Mutational analysis of a minibinder against UPF0434 protein HY748_11395

The target was UPF0434 protein HY748_11395, with the sequence: MDPELLKILACPVCKTPVEYHEAESVLACAKCRRRYAVKDDIPNMLPEEASRESPPRGDEHRGG

The starting minibinder had the sequence: GEAVKRIIKLVANYVEKLAERAEEEGDETYALSFRNPDDNDLYVVIEVYYDDGEIVYELRAERREDGETIERAASAKTAEEFIELLLEALAQ

The two are predicted to dock like this:
């Protein structure tokens, strides 16, 4: 994905910047944890079709 | 300005790709949403879908002004018309 495009993309819910996770082919909003699919280098930023990043179980390794 | 032209070139490339995908799939809407980095008060959503044998491009722009949000919406049936709408939204 074009890095210049990534600089301007914004979460359609939070209106904050998104991160591109290339290995998973998603754009992720760190604020709301919504994940927007990227297919063939084409993002689709529809809030109703977003998945959510699974929170880590969050306690097994880092000691909680 | 020059930032606006750069954004338009970037977005136009992806809008063309969204239109191709919308025509191929036929019943899905594709969307991009972004901010103008030189204008923190402007937020833009683009939606592209195929309807009744033609591509529809929708643009919704939101601008914060004095604590209020002003919303404008427009649509186009050609990429060239859509680029003009995008320019207007980014330039005010």
């Amino acid at each position: 994905m074009d890095p210049e495009l990534l600089k301007i993309l914004a979460c359609p819910v939070c209106k904050t910047p998104v991160e591109y996770h290339e290995a998973e082919s998603v754009l992720a909003c760190a604020k709301c944890r919504r994940r927007y699919a990227v297919k063939d280098d084409i993002p689709n930023m529809l809030p109703e079709e977003a998945s959510r990043e699974s929170p880590p179980r969050g306690d097994e390794h880092r000691g909680g | 300005g020059e930032a606006v032209k750069r954004i338009i070139k970037l977005v136009a490339n992806y809008v063309e790709k969204l239109a191709e995908r919308a025509e191929e799939e036929g019943d899905e809407t594709y969307a991009l949403s972004f901010r103008n980095p030189d204008d923190n008060d402007l937020y833009v959503v683009i939606e592209v879908y195929y309807d009744d044998g033609e591509i529809v491009y929708e643009l919704r722009a939101e601008r914060r002004e004095d604590g209020e949000t002003i919303e404008r919406a427009a649509s186009a049936k050609t990429a060239e018309e859509f680029i003009e709408l995008l320019l207007e939204a980014l330039a005010q």

All structures and binding effects were computed predictions, and experiments might show otherwise.

1. Tyr30→Trp was predicted to come out ahead of the starting binder. On the binder's first strand, tyrosine had touched only target Asn44, whereas the larger indole also reached Lys39, Ile42 and Pro43, probably burying more of this loop. This design became the baseline, the best so far, on which further mutations were made.

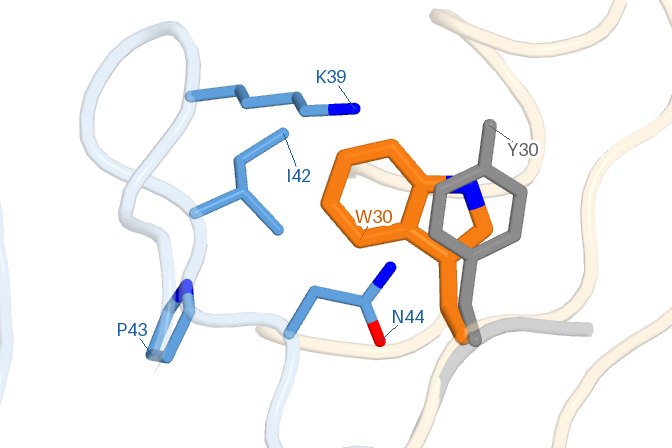
Tyr30→Trp beside target Lys39, Ile42, Pro43 and Asn44, with the old side chain gray, the new one orange and target residues blue. Each close-up shows one of several predicted models, with close polar atoms joined by dashes; the text counts only contacts that most of the models share.

2. With Leu32→Lys, predicted affinity worsened greatly. Leucine, also on the first strand, had rested against target Leu9 and Pro43; lysine kept only Pro43, and binder Tyr14 and Thr29 lost hydrogen bonds to the target. A charge was probably costly in this nonpolar patch, and the mutation was dropped.

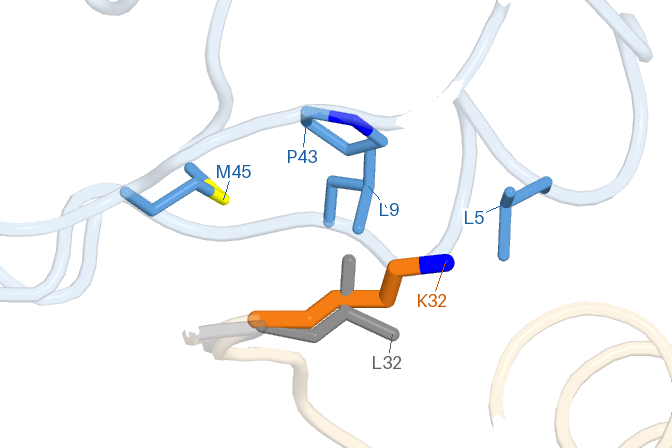
Leu32→Lys with target Leu5, Leu9, Pro43 and Met45.

3. Leu10→Lys with Arg35→Glu destabilized the modelled complex. On the binder's first helix, Lys10 traded contact with target Leu5 for a salt bridge to Asp2. In a binder loop, Glu35 kept the backbone hydrogen bond to target Ile8 but lost arginine's contact with Ala10 and its bond to the Lys15 backbone. Either mutation could have been responsible, and neither was kept.

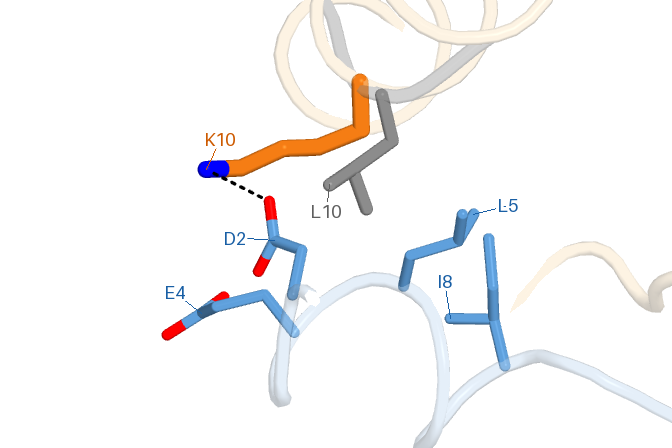
Leu10→Lys with target Asp2, Glu4, Leu5 and Ile8.

4. Versus the baseline, the design with Leu32→Glu and Glu62→Pro was predicted to be much the weaker binder. Position 32 again lost target Leu9, while proline on the third strand removed a salt bridge to target Lys15. Poor results with either charge suggested that position 32 needed a hydrophobic residue, although proline may have contributed. Both mutations were discarded.

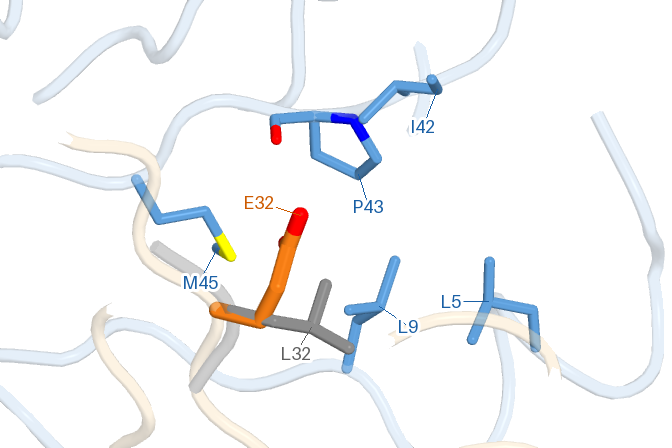
Leu32→Glu with target Leu5, Leu9, Ile42, Pro43 and Met45.

5. The form carrying Ser33→Tyr and Pro37→Trp was expected to grip the target far less tightly. Tyr33 touched target Ala10 but lost serine's backbone hydrogen bond to it and the contact with Pro12. Unlike proline, Trp37 made no lasting contact with target Ile8. The added bulk may have disturbed the pairing of the first strand with the target, and the baseline stood.

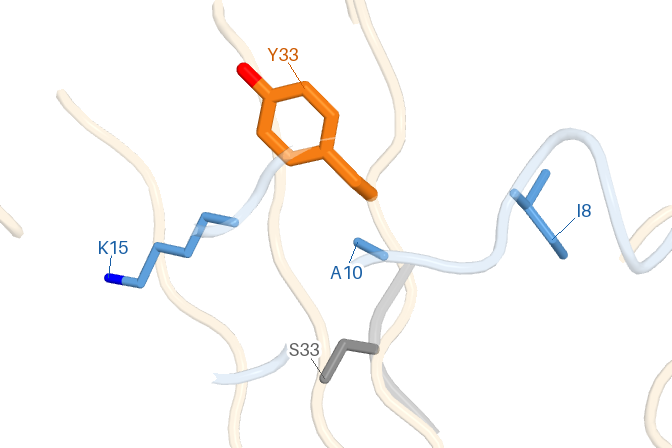
Ser33→Tyr with target Ile8, Ala10 and Lys15, the old binder superimposed on the new pose.

6. Leu10→Ile with Pro37→Val seemed to hurt predicted binding. Ile10 still met target Glu4 and Leu5, and Val37 still met Ile8, so their own contacts did not explain the decline. Elsewhere, contacts shifted both ways, with binder Leu32 losing target Leu9 and binder Ser33 gaining a hydrogen bond to target Ala10. The pair was set aside.

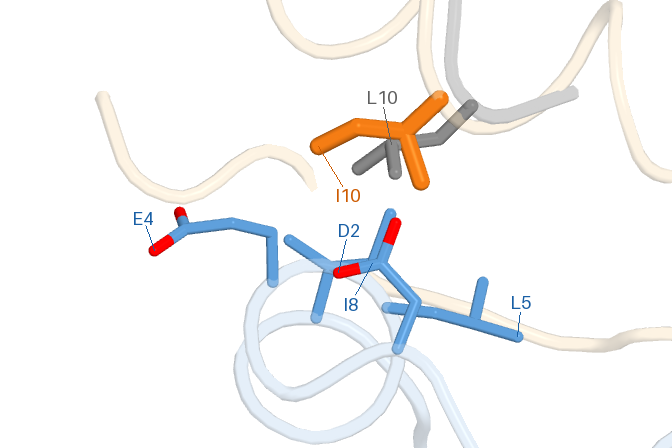
Leu10→Ile with target Asp2, Glu4, Leu5 and Ile8.

7. If tested, Ile7→Trp with Leu10→Tyr was expected to fall far behind the baseline. Trp7 touched target Ile8 as isoleucine had, while Tyr10 kept target Glu4 but lost Leu5. Two large rings on neighbouring helical turns may have fitted poorly against the target's helix, and neither was retained.

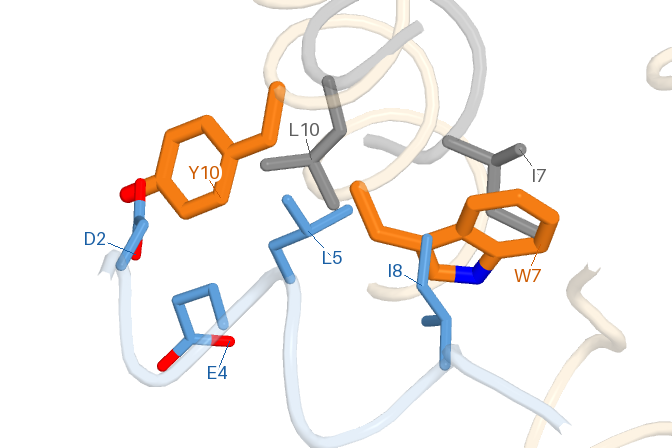
Leu10→Tyr and Ile7→Trp with target Asp2, Glu4, Leu5 and Ile8.

8. With Arg21→Ile and Glu28→Asp, predicted affinity was roughly maintained. The binder lost its respective salt bridges to target Asp40 and Lys39, while Ile21 gained contact with target Ile42. Either the bridges contributed little or the new hydrophobic contact offset their loss. The baseline was unchanged.

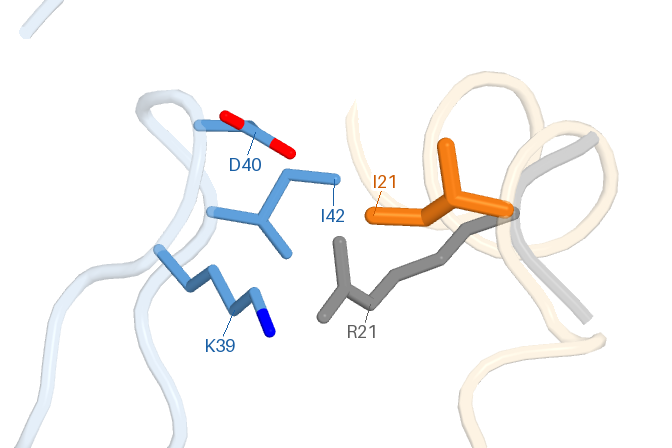
Arg21→Ile with target Lys39, Asp40 and Ile42.

9. Leu10→Tyr with Ser33→Trp strongly destabilized the modelled complex. Tyr10 added a hydrogen bond to target Asp2, and Trp33 kept the backbone bond to target Ala10 while reaching Lys15 and Met45. These gains did not explain the result, although earlier designs with an aromatic residue at either position had also fared badly. Both mutations were dropped.

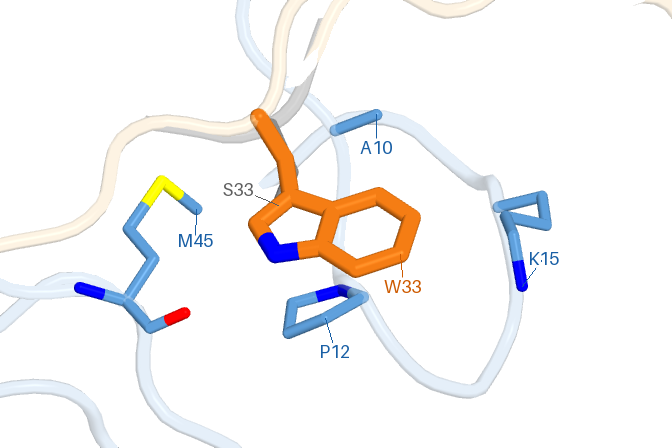
Ser33→Trp with target Ala10, Pro12, Lys15 and Met45.

10. Compared with the baseline, the Ser33→Ala design was predicted to be about as good a binder. Alanine preserved the backbone bond to target Ala10 and the contact with Pro12, and also touched Met45. The hydroxyl therefore appeared dispensable, though the baseline kept serine.

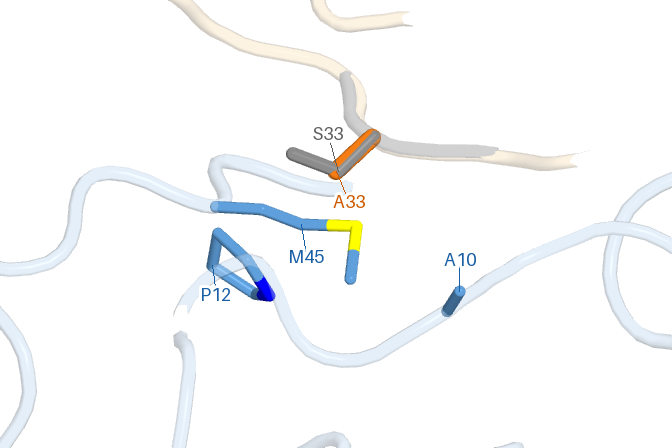
Ser33→Ala with target Ala10, Pro12 and Met45.

11. The form with Glu28→Gln and Ala31→Glu was computed to hold the target about as tightly as the baseline. Gln28 gave up the salt bridge to target Lys39 and only grazed the target. Glu31 preserved backbone hydrogen bonds to target Asn44 and Met45 and lay against Met45 as well as Leu46. A loss and a gain may have cancelled, and the design was not adopted.

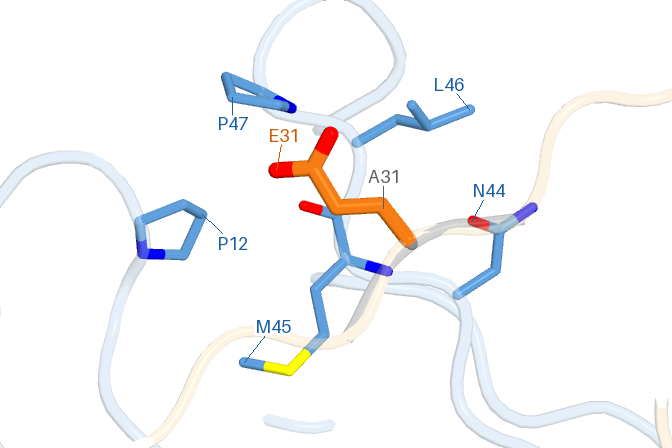
Ala31→Glu with target Pro12, Asn44, Met45, Leu46 and Pro47.

12. Ala31→Glu with Tyr43→Phe seemed to help predicted binding. Glu31 again added contact with target Met45. On the second strand, Phe43 kept target Ala10 and Lys15 and gained Pro12, a nonpolar neighbour that plausibly suited a ring without a hydroxyl. Neither mutation was tried alone, so the credit could not be divided. Both joined Trp30 in the baseline.

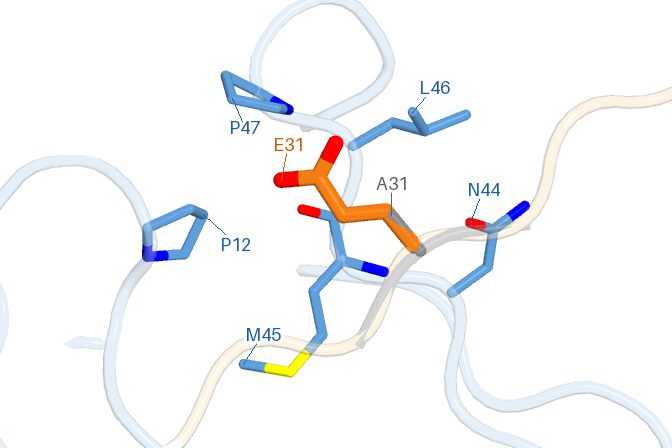
Ala31→Glu beside target Pro12, Asn44, Met45, Leu46 and Pro47.

13. Leu10→Ile with Arg35→Phe was predicted to come out behind this baseline. Ile10 added contact with target Ile8, and Phe35 kept its backbone bond while spreading over target Ile8, Leu9 and Ala10. Binder Phe34, however, lost target Leu9, so the new contacts may have displaced a more useful one. Neither mutation was kept.

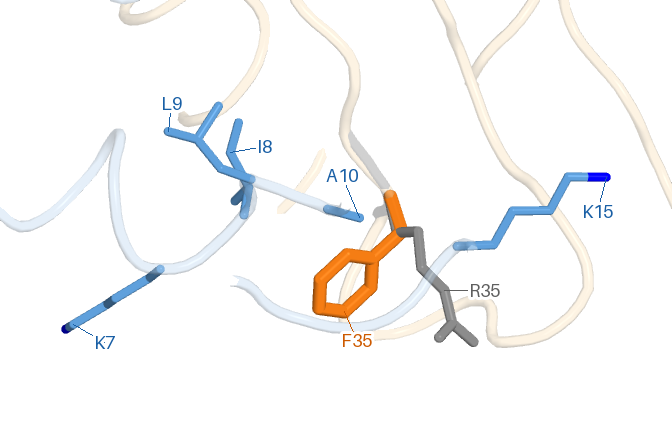
Arg35→Phe with target Lys7, Ile8, Leu9, Ala10 and Lys15.

14. With Leu10→Ile and Ser33→Ala, computed affinity stayed about the same. Ala33 lost the hydroxyl's hydrogen bond to target Ala10 but kept the backbone one. Ile10 again reached target Ile8 and binder Phe34 again lost target Leu9, now without evident penalty, which pointed to Phe35 rather than that lost contact as the preceding design's liability. The baseline stood.

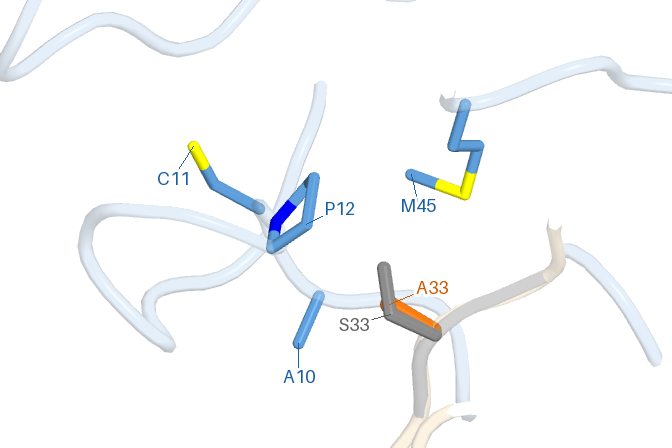
Ser33→Ala with target Ala10, Cys11, Pro12 and Met45.

15. Thr29→Asn with Phe34→Pro greatly destabilized the predicted complex. Asn29 kept the backbone bond to target Asn44 but lost Leu46, and Pro34 only brushed target Ile8 and Leu9, against which phenylalanine had rested. Lost hydrophobic contact was a likely cause, perhaps compounded by proline's poor fit in a strand. Both were discarded.

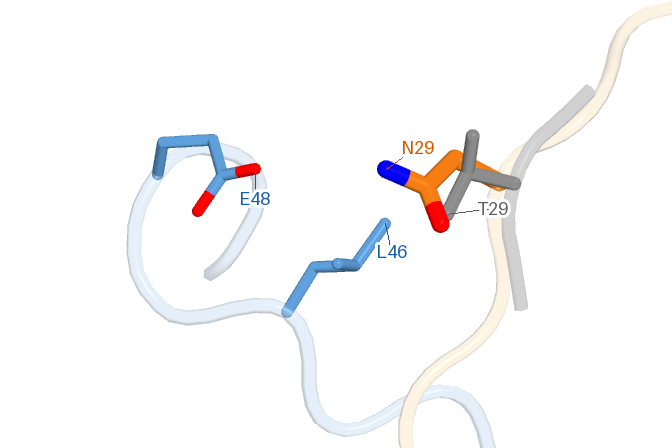
Thr29→Asn with target Leu46 and Glu48.

16. The form carrying Ser33→Ala and Glu47→Trp was predicted to grip the target more tightly. Ala33 retained the backbone bond to target Ala10 and the contact with Pro12, while position 47, on the second strand, had no persistent target contact before or after. Binder Glu31 also came near the like-charged target Glu48. The contacts did not explain the gain, though alanine's earlier neutrality hinted at an indirect effect of Trp47. Both mutations entered the baseline.

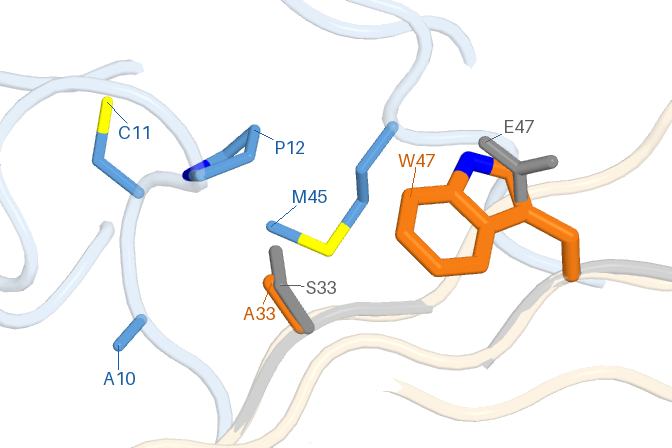
Ser33→Ala and Glu47→Trp with target Ala10, Cys11, Pro12 and Met45.

17. Asn40→Pro seemed not to matter for predicted binding. Neither residue made lasting contact with the target from this binder loop, which probably accounted for the tolerance. Asparagine was retained.

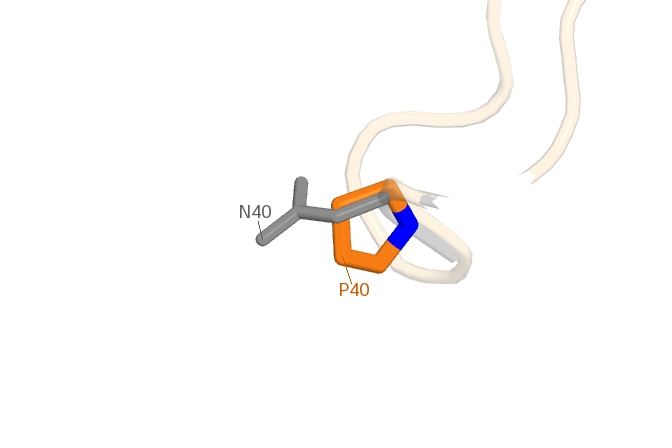
Asn40→Pro, with no target residue near enough to be drawn.

18. If tested, Glu62→Asp was expected to come out about level with the baseline. The shorter side chain still formed the salt bridge to target Lys15, suggesting that either acid could serve. Glutamate was retained.

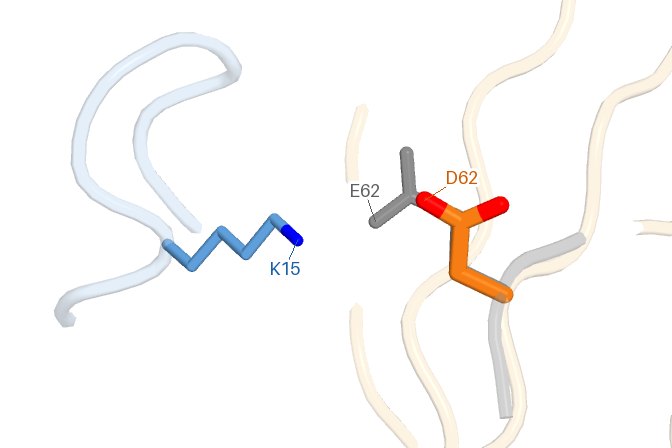
Glu62→Asp with target Lys15.

The best design overall was design 16, which carried Tyr30→Trp, Ala31→Glu, Ser33→Ala, Tyr43→Phe and Glu47→Trp. It was predicted to bind far better than the starting binder, with a confidently modelled interface.

Its sequence was: GEAVKRIIKLVANYVEKLAERAEEEGDETWELAFRNPDDNDLFVVIWVYYDDGEIVYELRAERREDGETIERAASAKTAEEFIELLLEALAQ

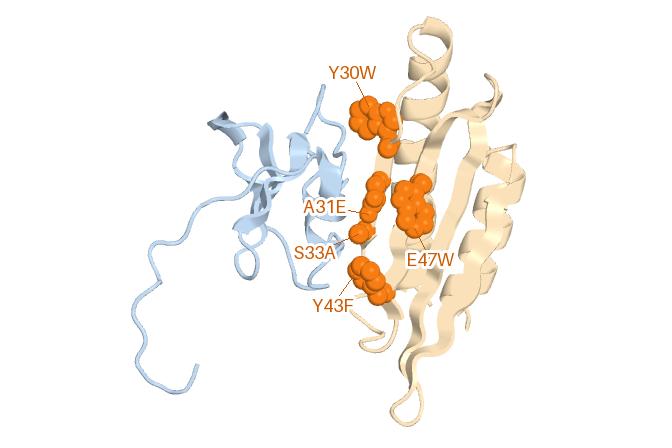
The final complex, with the target pale blue, the binder pale orange and side chains that differ from the start as orange spheres.

The predictions favored a binder whose first strand and flanking loops formed backbone hydrogen bonds with the target, from positions 29 and 31 to target Asn44 and Met45, and from 33 and 35 to target Ala10 and Ile8. Along this stretch they favored tryptophan at 30 against target Lys39 and Ile42 to Asn44, leucine at 32 against target Leu9 and Pro43, a small residue at 33, and phenylalanine at 34 over target Ile8 and Leu9. Binder Glu31 and Phe43 were favored as a pair, as were Ala33 and Trp47. On the first helix, Ile7 and an aliphatic residue at 10 met the target's helix, while binder Tyr14, Lys17 and Leu18 gathered around target Ile42. Binder Arg35 and an acid at 62 engaged target Lys15.

The clearest thing to avoid was a charge at binder position 32. Designs with aromatic residues at 7, 10 or 33, proline at 34 or 62, or replacements for Arg35 or Pro37 were also predicted to bind less well, although that evidence came only from paired mutations.